The target is a PepSY domain-containing protein from Alteromonadales, possibly just one domain of it. The site is a strand near its C-terminus, with the loops on either side. The binder is a nanobody, numbered sequentially along its chain rather than by an antibody scheme.

Target: MRTLLFTMVLLSSFISSYSLAHSSHGHMNDNAAISVVIKSAKQMTFKDFGYAVGQLPESWKNITVADVTVFSVTGGVYIVSATNAEDKKTLYFQIADDGEVMAVSESSTFK

Starting nanobody: EVQLVESGGGLVEAGGSLRLSCVASGLTFSDYNMAWFRQVPGQEREFVSHIRVDGDTTYYADSVKGRFTISRDNAKNAMYLQMNELKPDDTAVYYCAAIDAEFLFARRAGLYDFWGQGTQVTVSS

A model of the two together, with the target as the first chain:
């Protein structure tokens, strides 16, 4: 059992390397998904991303890896939560296998 | 029940303009963010634009930025797409769609709860 778990973990790492060898598919892993969310949340605070006011408060520039958690992975699609303690809000990011942020929601439930 | 009805499509020469309308009934319009998608036969529906309930927060696909403007009038239960500087590549059926406002934005068609029937836009070269 433990040997199979180690083998499966190594295979997962190995498979990730294979899948991302060319980046043509843009396959995600947990660390990449977290990085996408931190970058996306920061981008959403800029005025130029919307009308005169950004889509998120400035405090979202300050979120770090510690604030971001992979919530689920289904069929290569990541749902990643980001919690802003200052704003007292959690947002959920749906990230496609190629790294595109497809949706941002106040609810963890995606269809 | 819920109905979204698009209008304003038609034939226009390249460089021309059209204004699409979508009128909603059977839902509380102010609870929904709205979007335009478009589809060419044989292709998936493509995201065009999204507008939040506040009427100010908007998103655009790169291919339409600077040429298309989304707007909404919650008092009229209506959403609009002003399309300027039209190109042959803009030829498609345009759909309005509605999603619960808990989604700050959504680019994937499968997330949208309600859809209109579509209106054809044809841009001749």
């Amino acid at each position: 059992m433990r040997t199979l778990l180690f083998t499966m973990v190594l295979l997962s790492s190995f498979i990730s390397s294979y899948s991302l060898a060319h980046s043509s598919h843009g396959h995600m892993n947990d660390n990449a998904a977290i990085s996408v969310v931190i970058k996306s949340a920061k981008q959403m605070t800029f005025k130029d991303f919307g009308y005169a006011v950004g889509q998120l408060p400035e405090s979202w520039k300050n979120i770090t890896v510690a604030d971001v958690t992979v919530f689920s992975v289904t069929g290569g699609v990541y749902i990643v939560s980001a919690t802003n303690a200052e704003d007292k809000k959690t947002l959920y990011f749906q990230i496609a296998d190629d790294g595109e942020v497809m949706a941002v929601s106040e609810s963890s439930t995606f269809k | 029940e819920v109905q979204l009805v698009e209008s304003g499509g038609g034939l226009v020469e390249a460089g021309g303009s059209l204004r699409l309308s979508c009128v909603a009934s059977g839902l509380t319009f102010s609870d929904y963010n709205m979007a335009w998608f478009r589809q060419v036969p044989g292709q998936e529906r493509e995201f065009v634009s999204h507008i939040r309930v506040d009427g100010d927060t908007t998103y655009y696909a790169d291919s339409v930025k600077g040429r298309f403007t989304i707007s909404r009038d919650n008092a009229k239960n209506a959403m609009y797409l002003q399309m300027n500087e039209l190109k042959p590549d803009d030829t498609a059926v345009y759909y309005c769609a509605a999603i619960d406002a808990e989604f700050l934005f959504a680019r994937r068609a499968g997330l949208y709860d309600f859809w209109g029937q579509g209106t054809q836009v044809t841009v001749s070269s």

At the start, the nanobody's CDR3 loop runs along the site, making backbone hydrogen bonds to target M102, V104 and E106, while CDR2 touches target Q55. All structures and binding effects here are computed, not measured, and may be mistaken. Each mutant is compared with the working design, the best one up to that point.

## Mutant 1: F105W

Binder F105, in CDR3, rests against target V104 and pairs with its backbone. What does the larger ring of F105W do?

Predicted affinity falls, and the mutant cannot be placed reliably on the target. The indole may be hard to seat in this version of the loop.

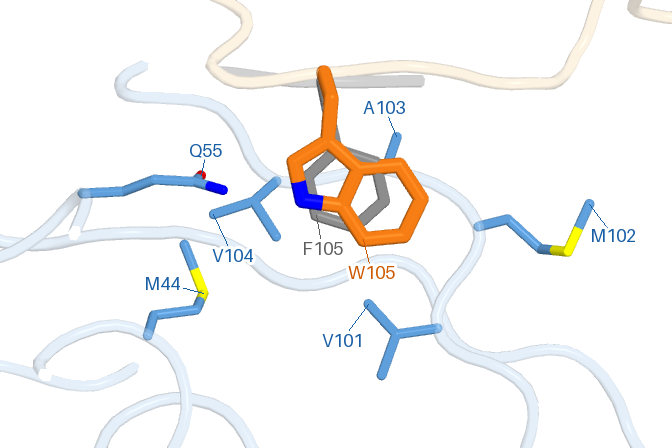
F105W near target M44 and V101 to V104, with the old side chain gray, the new one orange and target residues blue. Throughout, dashed lines are the polar contacts of just the one model drawn; the text follows the consensus of the predictions, so the two can differ.

## Mutant 2: F103I/A106F

In CDR3, F103 lies against target S105 and F110, and A106 grazes target M102 and A103. How does F103I/A106F fare?

Predicted binding is far weaker, with no dependable pose. Losing a ring beside target F110 or adding bulk beside the paired backbones could each be responsible.

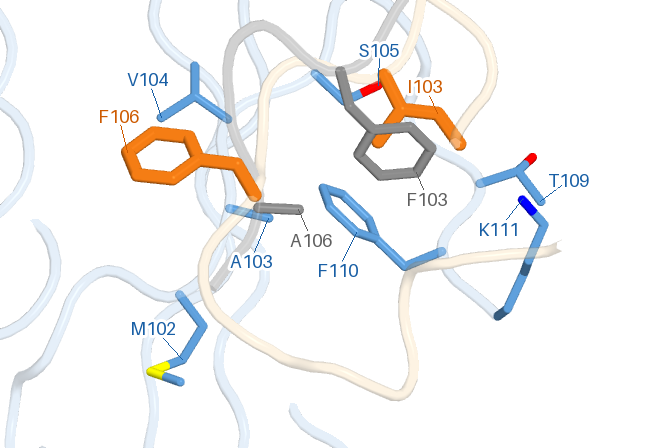
F103I/A106F superposed on the earlier design, near target M102, A103, S105 and F110.

## Mutant 3: R108W

Binder R108, in CDR3, leans on target M102. What follows from R108W?

The mutant is a poorer predicted binder and finds no convincing placement. Aromatic rings often pair well with methionine, but a rigid indole may not fit here.

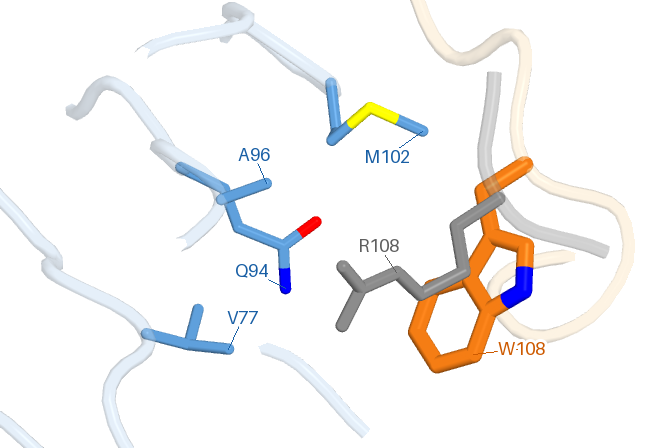
R108W near target V77, Q94, A96 and M102.

## Mutant 4: E102A/F103V

Binder E102, in CDR3, pairs its backbone with target E106, and F103 contacts target S105 and F110. What happens when E102A/F103V shortens both?

Predicted affinity is about unchanged. Binder A102 keeps the pairing and adds a backbone hydrogen bond to target S105. Binder V103 keeps target S105 but loses F110, and binder T57 leaves target Q55. Gains and losses may cancel.

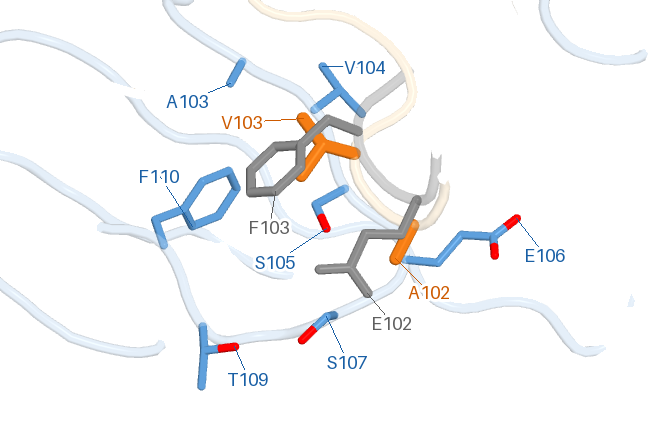
E102A/F103V near target S105, E106 and F110.

## Mutant 5: R108N

Binder R108 touches target M102. What comes of R108N, a shorter, neutral side chain?

Predicted affinity rises sharply. N108 still contacts target M102, now pairs with its backbone, and hydrogen-bonds to target Q94. Binder R107 also settles against target E100. The compact amide probably lets the loop lie closer while finding a polar partner. This mutant becomes the working design.

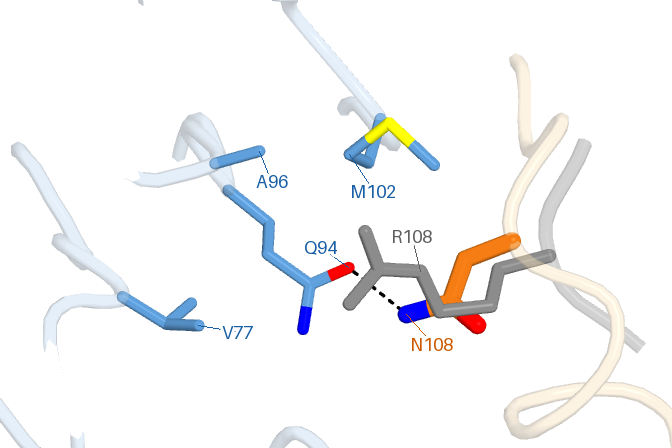
R108N near target V77, Q94, A96 and M102.

## Mutant 6: T57S/F105W

Binder T57, in CDR2, touches and hydrogen-bonds to target Q55. Binder F105 now lies on target M102 and A103 and pairs with the V104 backbone. What is the effect of T57S/F105W?

The two designs are about level by the score. The pose shifts, binder W105 spreads across target V101 to V104, and binder A106 meets target A103. However, S57 loses target Q55, and binder R107 fits less closely against target E100, which may offset the broader hydrophobic contact. The working design stays.

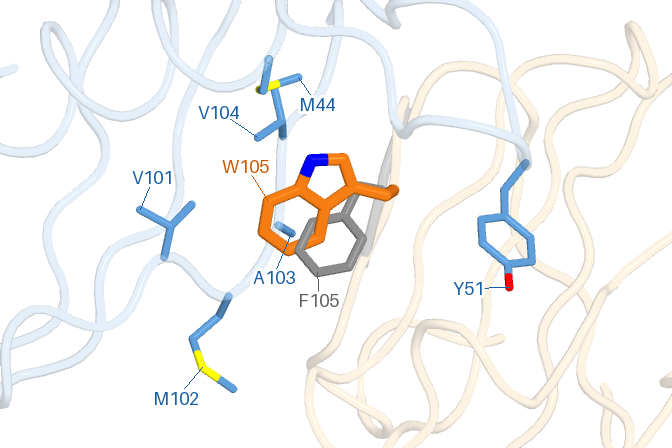
F105W near target M44, Y51 and V101 to V104.

## Mutant 7: R107W

Binder R107, in CDR3, forms a salt bridge with target E100, lies against E100 and M102, and pairs with the M102 backbone. How does R107W compare?

It is predicted to impair binding severely, and no reliable pose emerges. Tryptophan cannot supply the charge that complements target E100, and its bulk may disturb the backbone pairing.

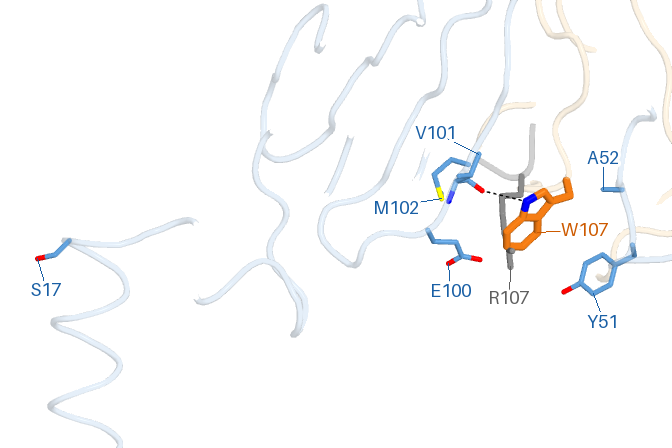
R107W near target E100, V101 and M102.

## Mutant 8: R52T/T58S

In CDR2, R52 only brushes target Q55, and T58 only brushes target V53. What does R52T/T58S do?

Predicted binding holds steady. T52 remains marginal and S58 has no lasting contact. In a shifted pose, binder Y59 and L104 engage target Q55, while binder F103 leaves target A103. Neither replaced side chain seems to contribute much here.

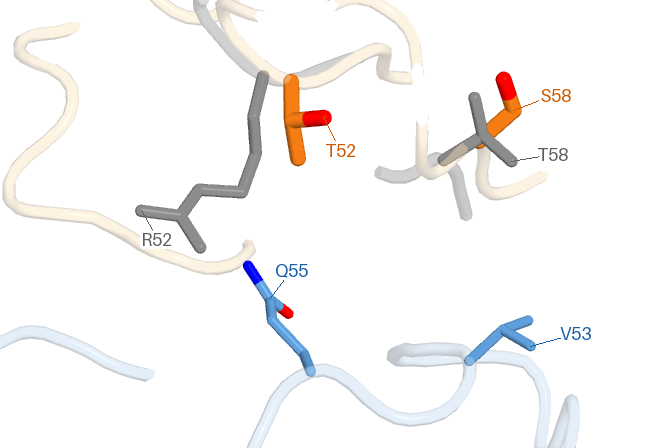
R52T/T58S near target V53 and Q55.

## Mutant 9: T57N/N108R

Binder T57 hydrogen-bonds to target Q55, and N108 to target Q94 and the M102 backbone. Where does T57N/N108R land?

It is inferior by the score. N57 and R108 still touch target Q55 and M102, respectively, but those hydrogen bonds vanish. New contacts, of binder Y59 with target G50 and binder F105 with target V104, do not compensate. Since R108N alone improved predicted binding, its reversal is the likelier cause.

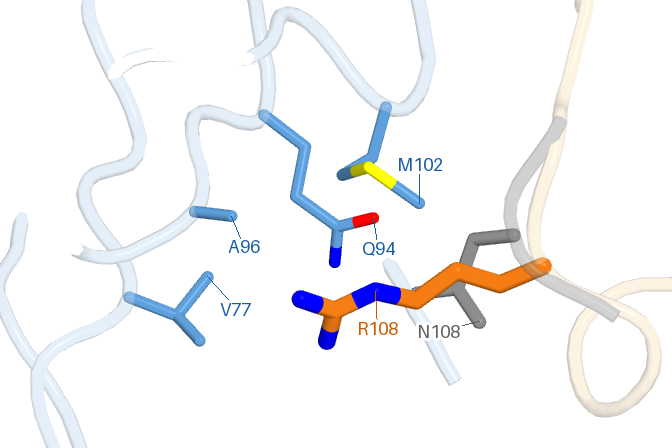
N108R near target V77, Q94, A96 and M102.

## Mutant 10: T57S

Binder T57 both rests on target Q55 and hydrogen-bonds to it. What does removing its methyl group with T57S do?

Predicted affinity hardly moves. Serine keeps the hydrogen bond but loses the packing, while binder F105 gains contact with target V104. The methyl appears dispensable.

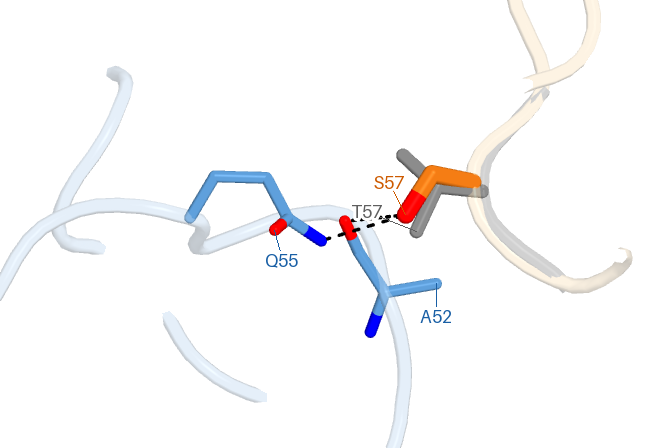
T57S near target A52 and Q55, with the old binder superposed on the new pose.

## Mutant 11: D100G/G110E

In CDR3, D100 has no stable target contact, and G110 just reaches target K111. What results from D100G/G110E?

Predicted binding is stronger. The pose shifts and binder F105 gains contact with target V104, yet G100 still has no steady partner and E110 only skims target K111. These contacts do not explain the gain well. A change in loop shape or a loose attraction to the lysine may contribute. Both substitutions enter the working design.

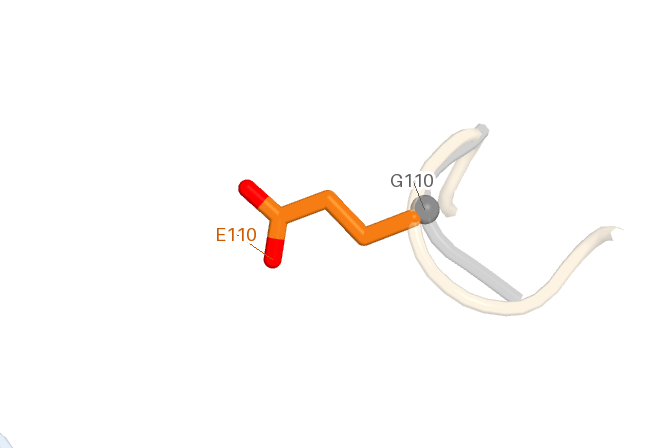
G110E, with no target residue close enough to be drawn.

## Mutant 12: Y59A

Binder Y59, in CDR2, now hydrogen-bonds to target Q55. What happens when Y59A removes the ring and its hydroxyl?

The mutant is a comparable predicted binder. A59 loses the bond and touches target Y51 instead, suggesting that this link to target Q55 is replaceable.

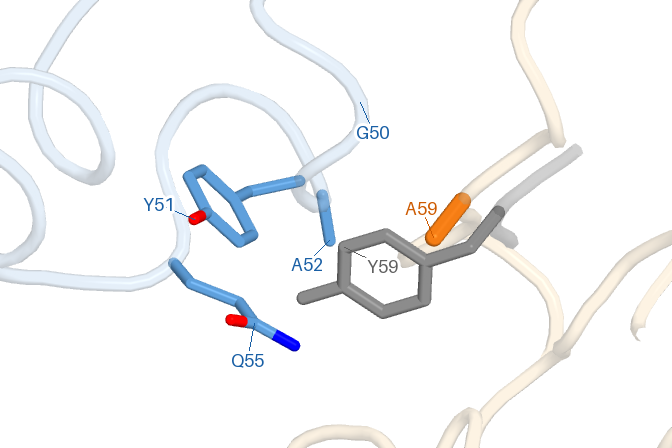
Y59A near target G50, Y51, A52 and Q55.

## Mutant 13: L104M/Y112R

In CDR3, L104 nestles among target Q55, L91, V104 and E106, with its backbone bonded to Q55 and V104. Binder Y112 grazes target K111. How does L104M/Y112R fare?

Predicted affinity falls steeply. M104 reaches target M44 and L56 and keeps most of the old contacts, but loses target E106 and the bond to Q55. R112 has no steady contact. Methionine's flexibility or an added positive charge near target K111 could be costly, and this pair cannot separate the two.

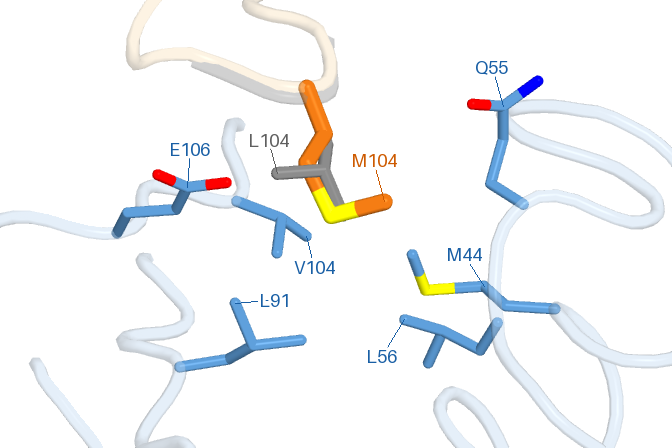
L104M near target M44, Q55, L56, L91, V104 and E106.

## Mutant 14: A106I/R107N

Binder A106 lightly touches target M102 and A103, while R107 holds target E100 by a salt bridge and pairs with the M102 backbone. What does A106I/R107N bring?

The mutant is a much poorer predicted binder, with no trustworthy pose. It combines extra bulk at binder position 106 with loss of the charge at 107, and either might suffice.

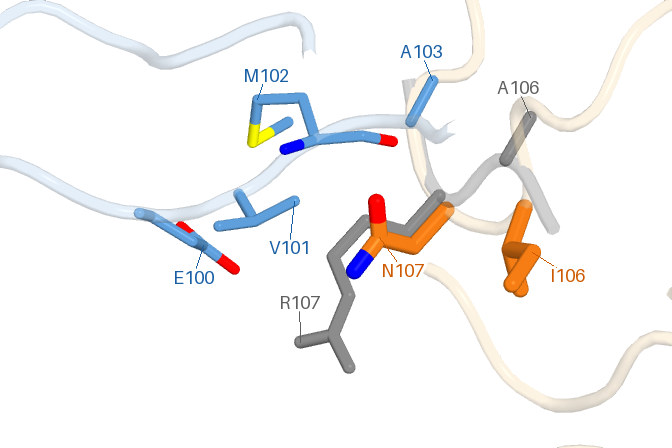
A106I/R107N superposed on the earlier design, near target E100 to A103.

## Mutant 15: E102Y/L104N

Binder E102 pairs with the backbone of target E106, and L104 sits against target L91, V104 and their neighbors. What is the effect of E102Y/L104N?

Predicted binding is much weaker, and the complex cannot be modelled with confidence. A polar amide is probably a poor match for those hydrophobic side chains, although the tyrosine may also interfere.

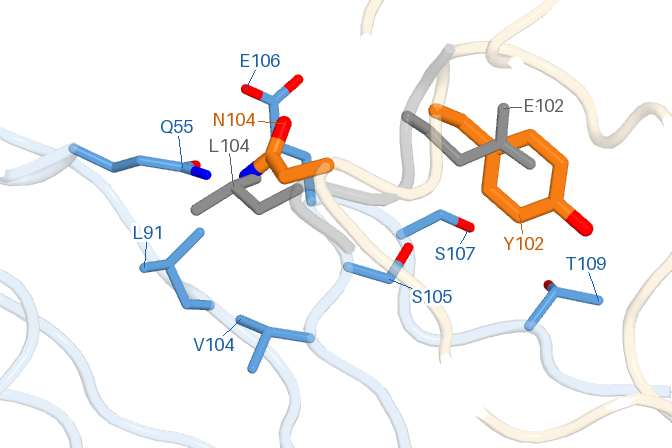
E102Y/L104N superposed on the earlier design, near target L91 and V104 to S107.

## Mutant 16: T58R/A106L

Binder T58 makes glancing contact with target A52, as A106 does with target M102 and A103. What happens when T58R/A106L enlarges both?

The mutant is far inferior by the score and has no reliable placement. Phenylalanine, isoleucine and leucine at binder position 106 have now all accompanied large predicted losses. That suggests little room there, though each came with a second substitution.

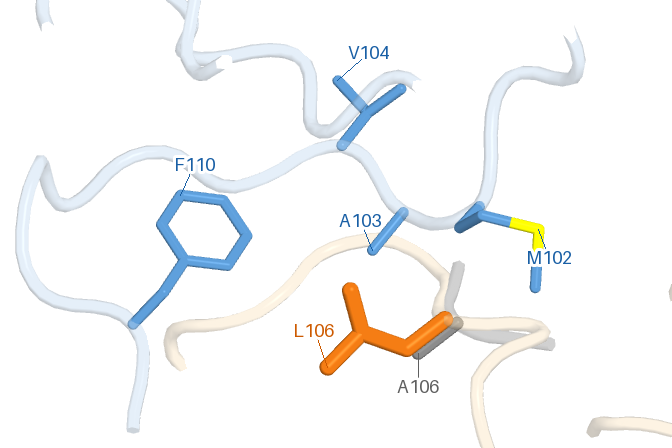
A106L superposed on the earlier design, near target M102, A103, V104 and F110.

## Mutant 17: L104G

Binder L104 contacts target Q55, L91, V104 and E106 through a mix of side-chain packing and backbone bonds. What does L104G do by itself?

Predicted affinity drops heavily, leaving no convincing pose. Glycine could still make the backbone bonds, so the likely causes are lost hydrophobic packing and a floppier loop.

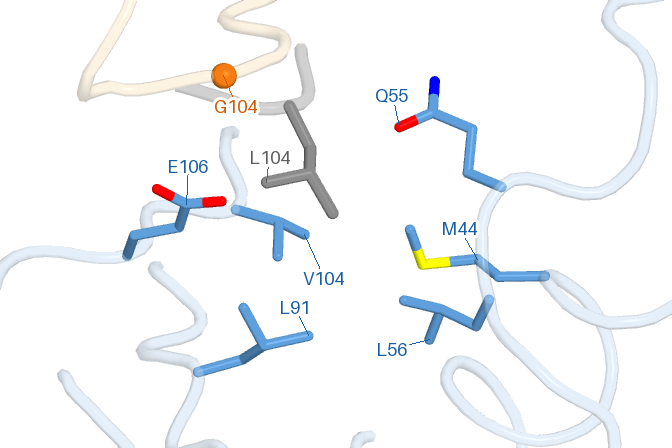
L104G superposed on the earlier design, near target Q55, L91, V104 and E106.

## Mutant 18: T57S/F105W

Binder T57 now rests on target Q55, and F105 lies against target M44 and V104, pairing with the V104 backbone. How does T57S/F105W fare with D100G/G110E in place?

It is predicted to improve binding. S57 loses its contact, but W105 keeps the old ones and extends over target V101, M102 and A103. Binder R52 gains a salt bridge with target E106, binder E102 meets target S107, and binder R107 hydrogen-bonds to the target V101 backbone.

The indole is a plausible contributor, though it is not isolated here. This same pair was neutral before D100G/G110E, so the surrounding loop appears to determine whether the larger ring pays off. Both substitutions join the working design.

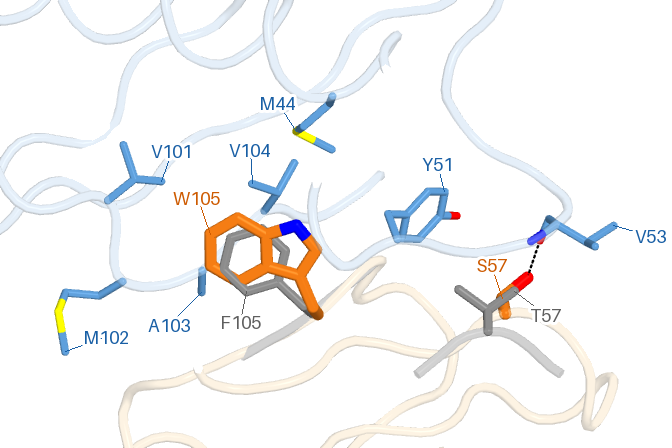
T57S/F105W near target M44, V53 and V101 to V104.

## Mutant 19: Y59E/F103I

Binder Y59 now has no lasting target contact, while F103 lies across target A103, S105 and F110. What follows from Y59E/F103I?

The pair is predicted to impair binding greatly. I103 keeps target S105 and F110 but loses A103, and E59 merely brushes target G50 to A52. Binder R52 loses its salt bridge, and binder E102 and R107 no longer pack against target S107 and E100. Either substitution could be unsettling the wider interface.

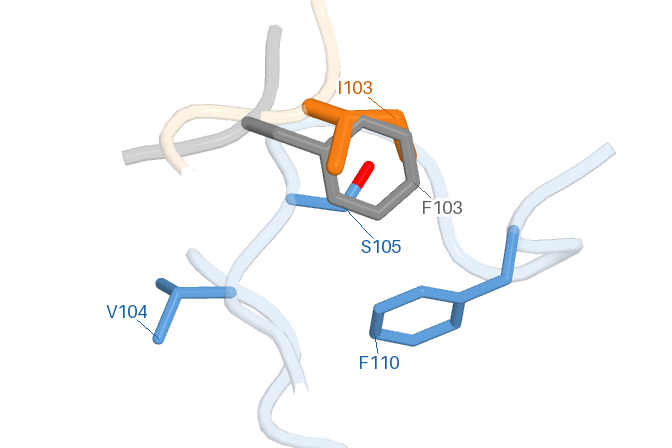
F103I near target V104, S105 and F110, with the old binder superposed on the new pose.

## What this target wants

The best design is mutant 18, which carries T57S/D100G/F105W/R108N/G110E. Its predicted binding is far stronger than that of the start, and its interface is modelled with confidence.

Final nanobody: EVQLVESGGGLVEAGGSLRLSCVASGLTFSDYNMAWFRQVPGQEREFVSHIRVDGDSTYYADSVKGRFTISRDNAKNAMYLQMNELKPDDTAVYYCAAIGAEFLWARNAELYDFWGQGTQVTVSS

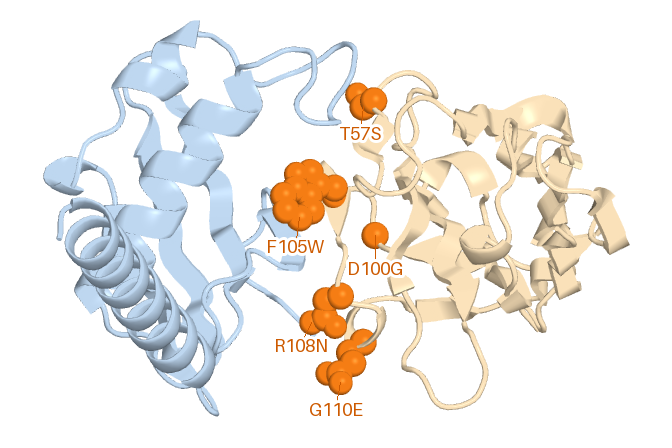
The final complex, with the target pale blue, the binder pale orange and side chains that differ from the start as orange spheres.

The predictions favor a CDR3 whose residues 102 to 108 pair with the target backbone at M102, V104 and E106. Along that stretch, the clearest preferences are for leucine at binder 104 against target L91 and V104, arginine at 107 opposite target E100, and a compact amide at 108 for target Q94.

Binder 105 suits an aromatic ring over target M44 and V101 to V104, with tryptophan favored only alongside the other final substitutions. Phenylalanine at binder 103 covers target F110, although valine is tolerated together with E102A. At the edges, binder R52 forms a salt bridge with target E106, binder D113 forms one with target K111, and binder L111 rests on target F110 and K111.

The predictions argue against stripping the side chain from binder 104, replacing the arginine at 107, or placing a large residue at 108. Bulk at 106 and a polar residue at 104 also look unfavorable, on the evidence of paired substitutions. CDR2 appears more forgiving, with several changes to smaller side chains leaving predicted affinity about the same.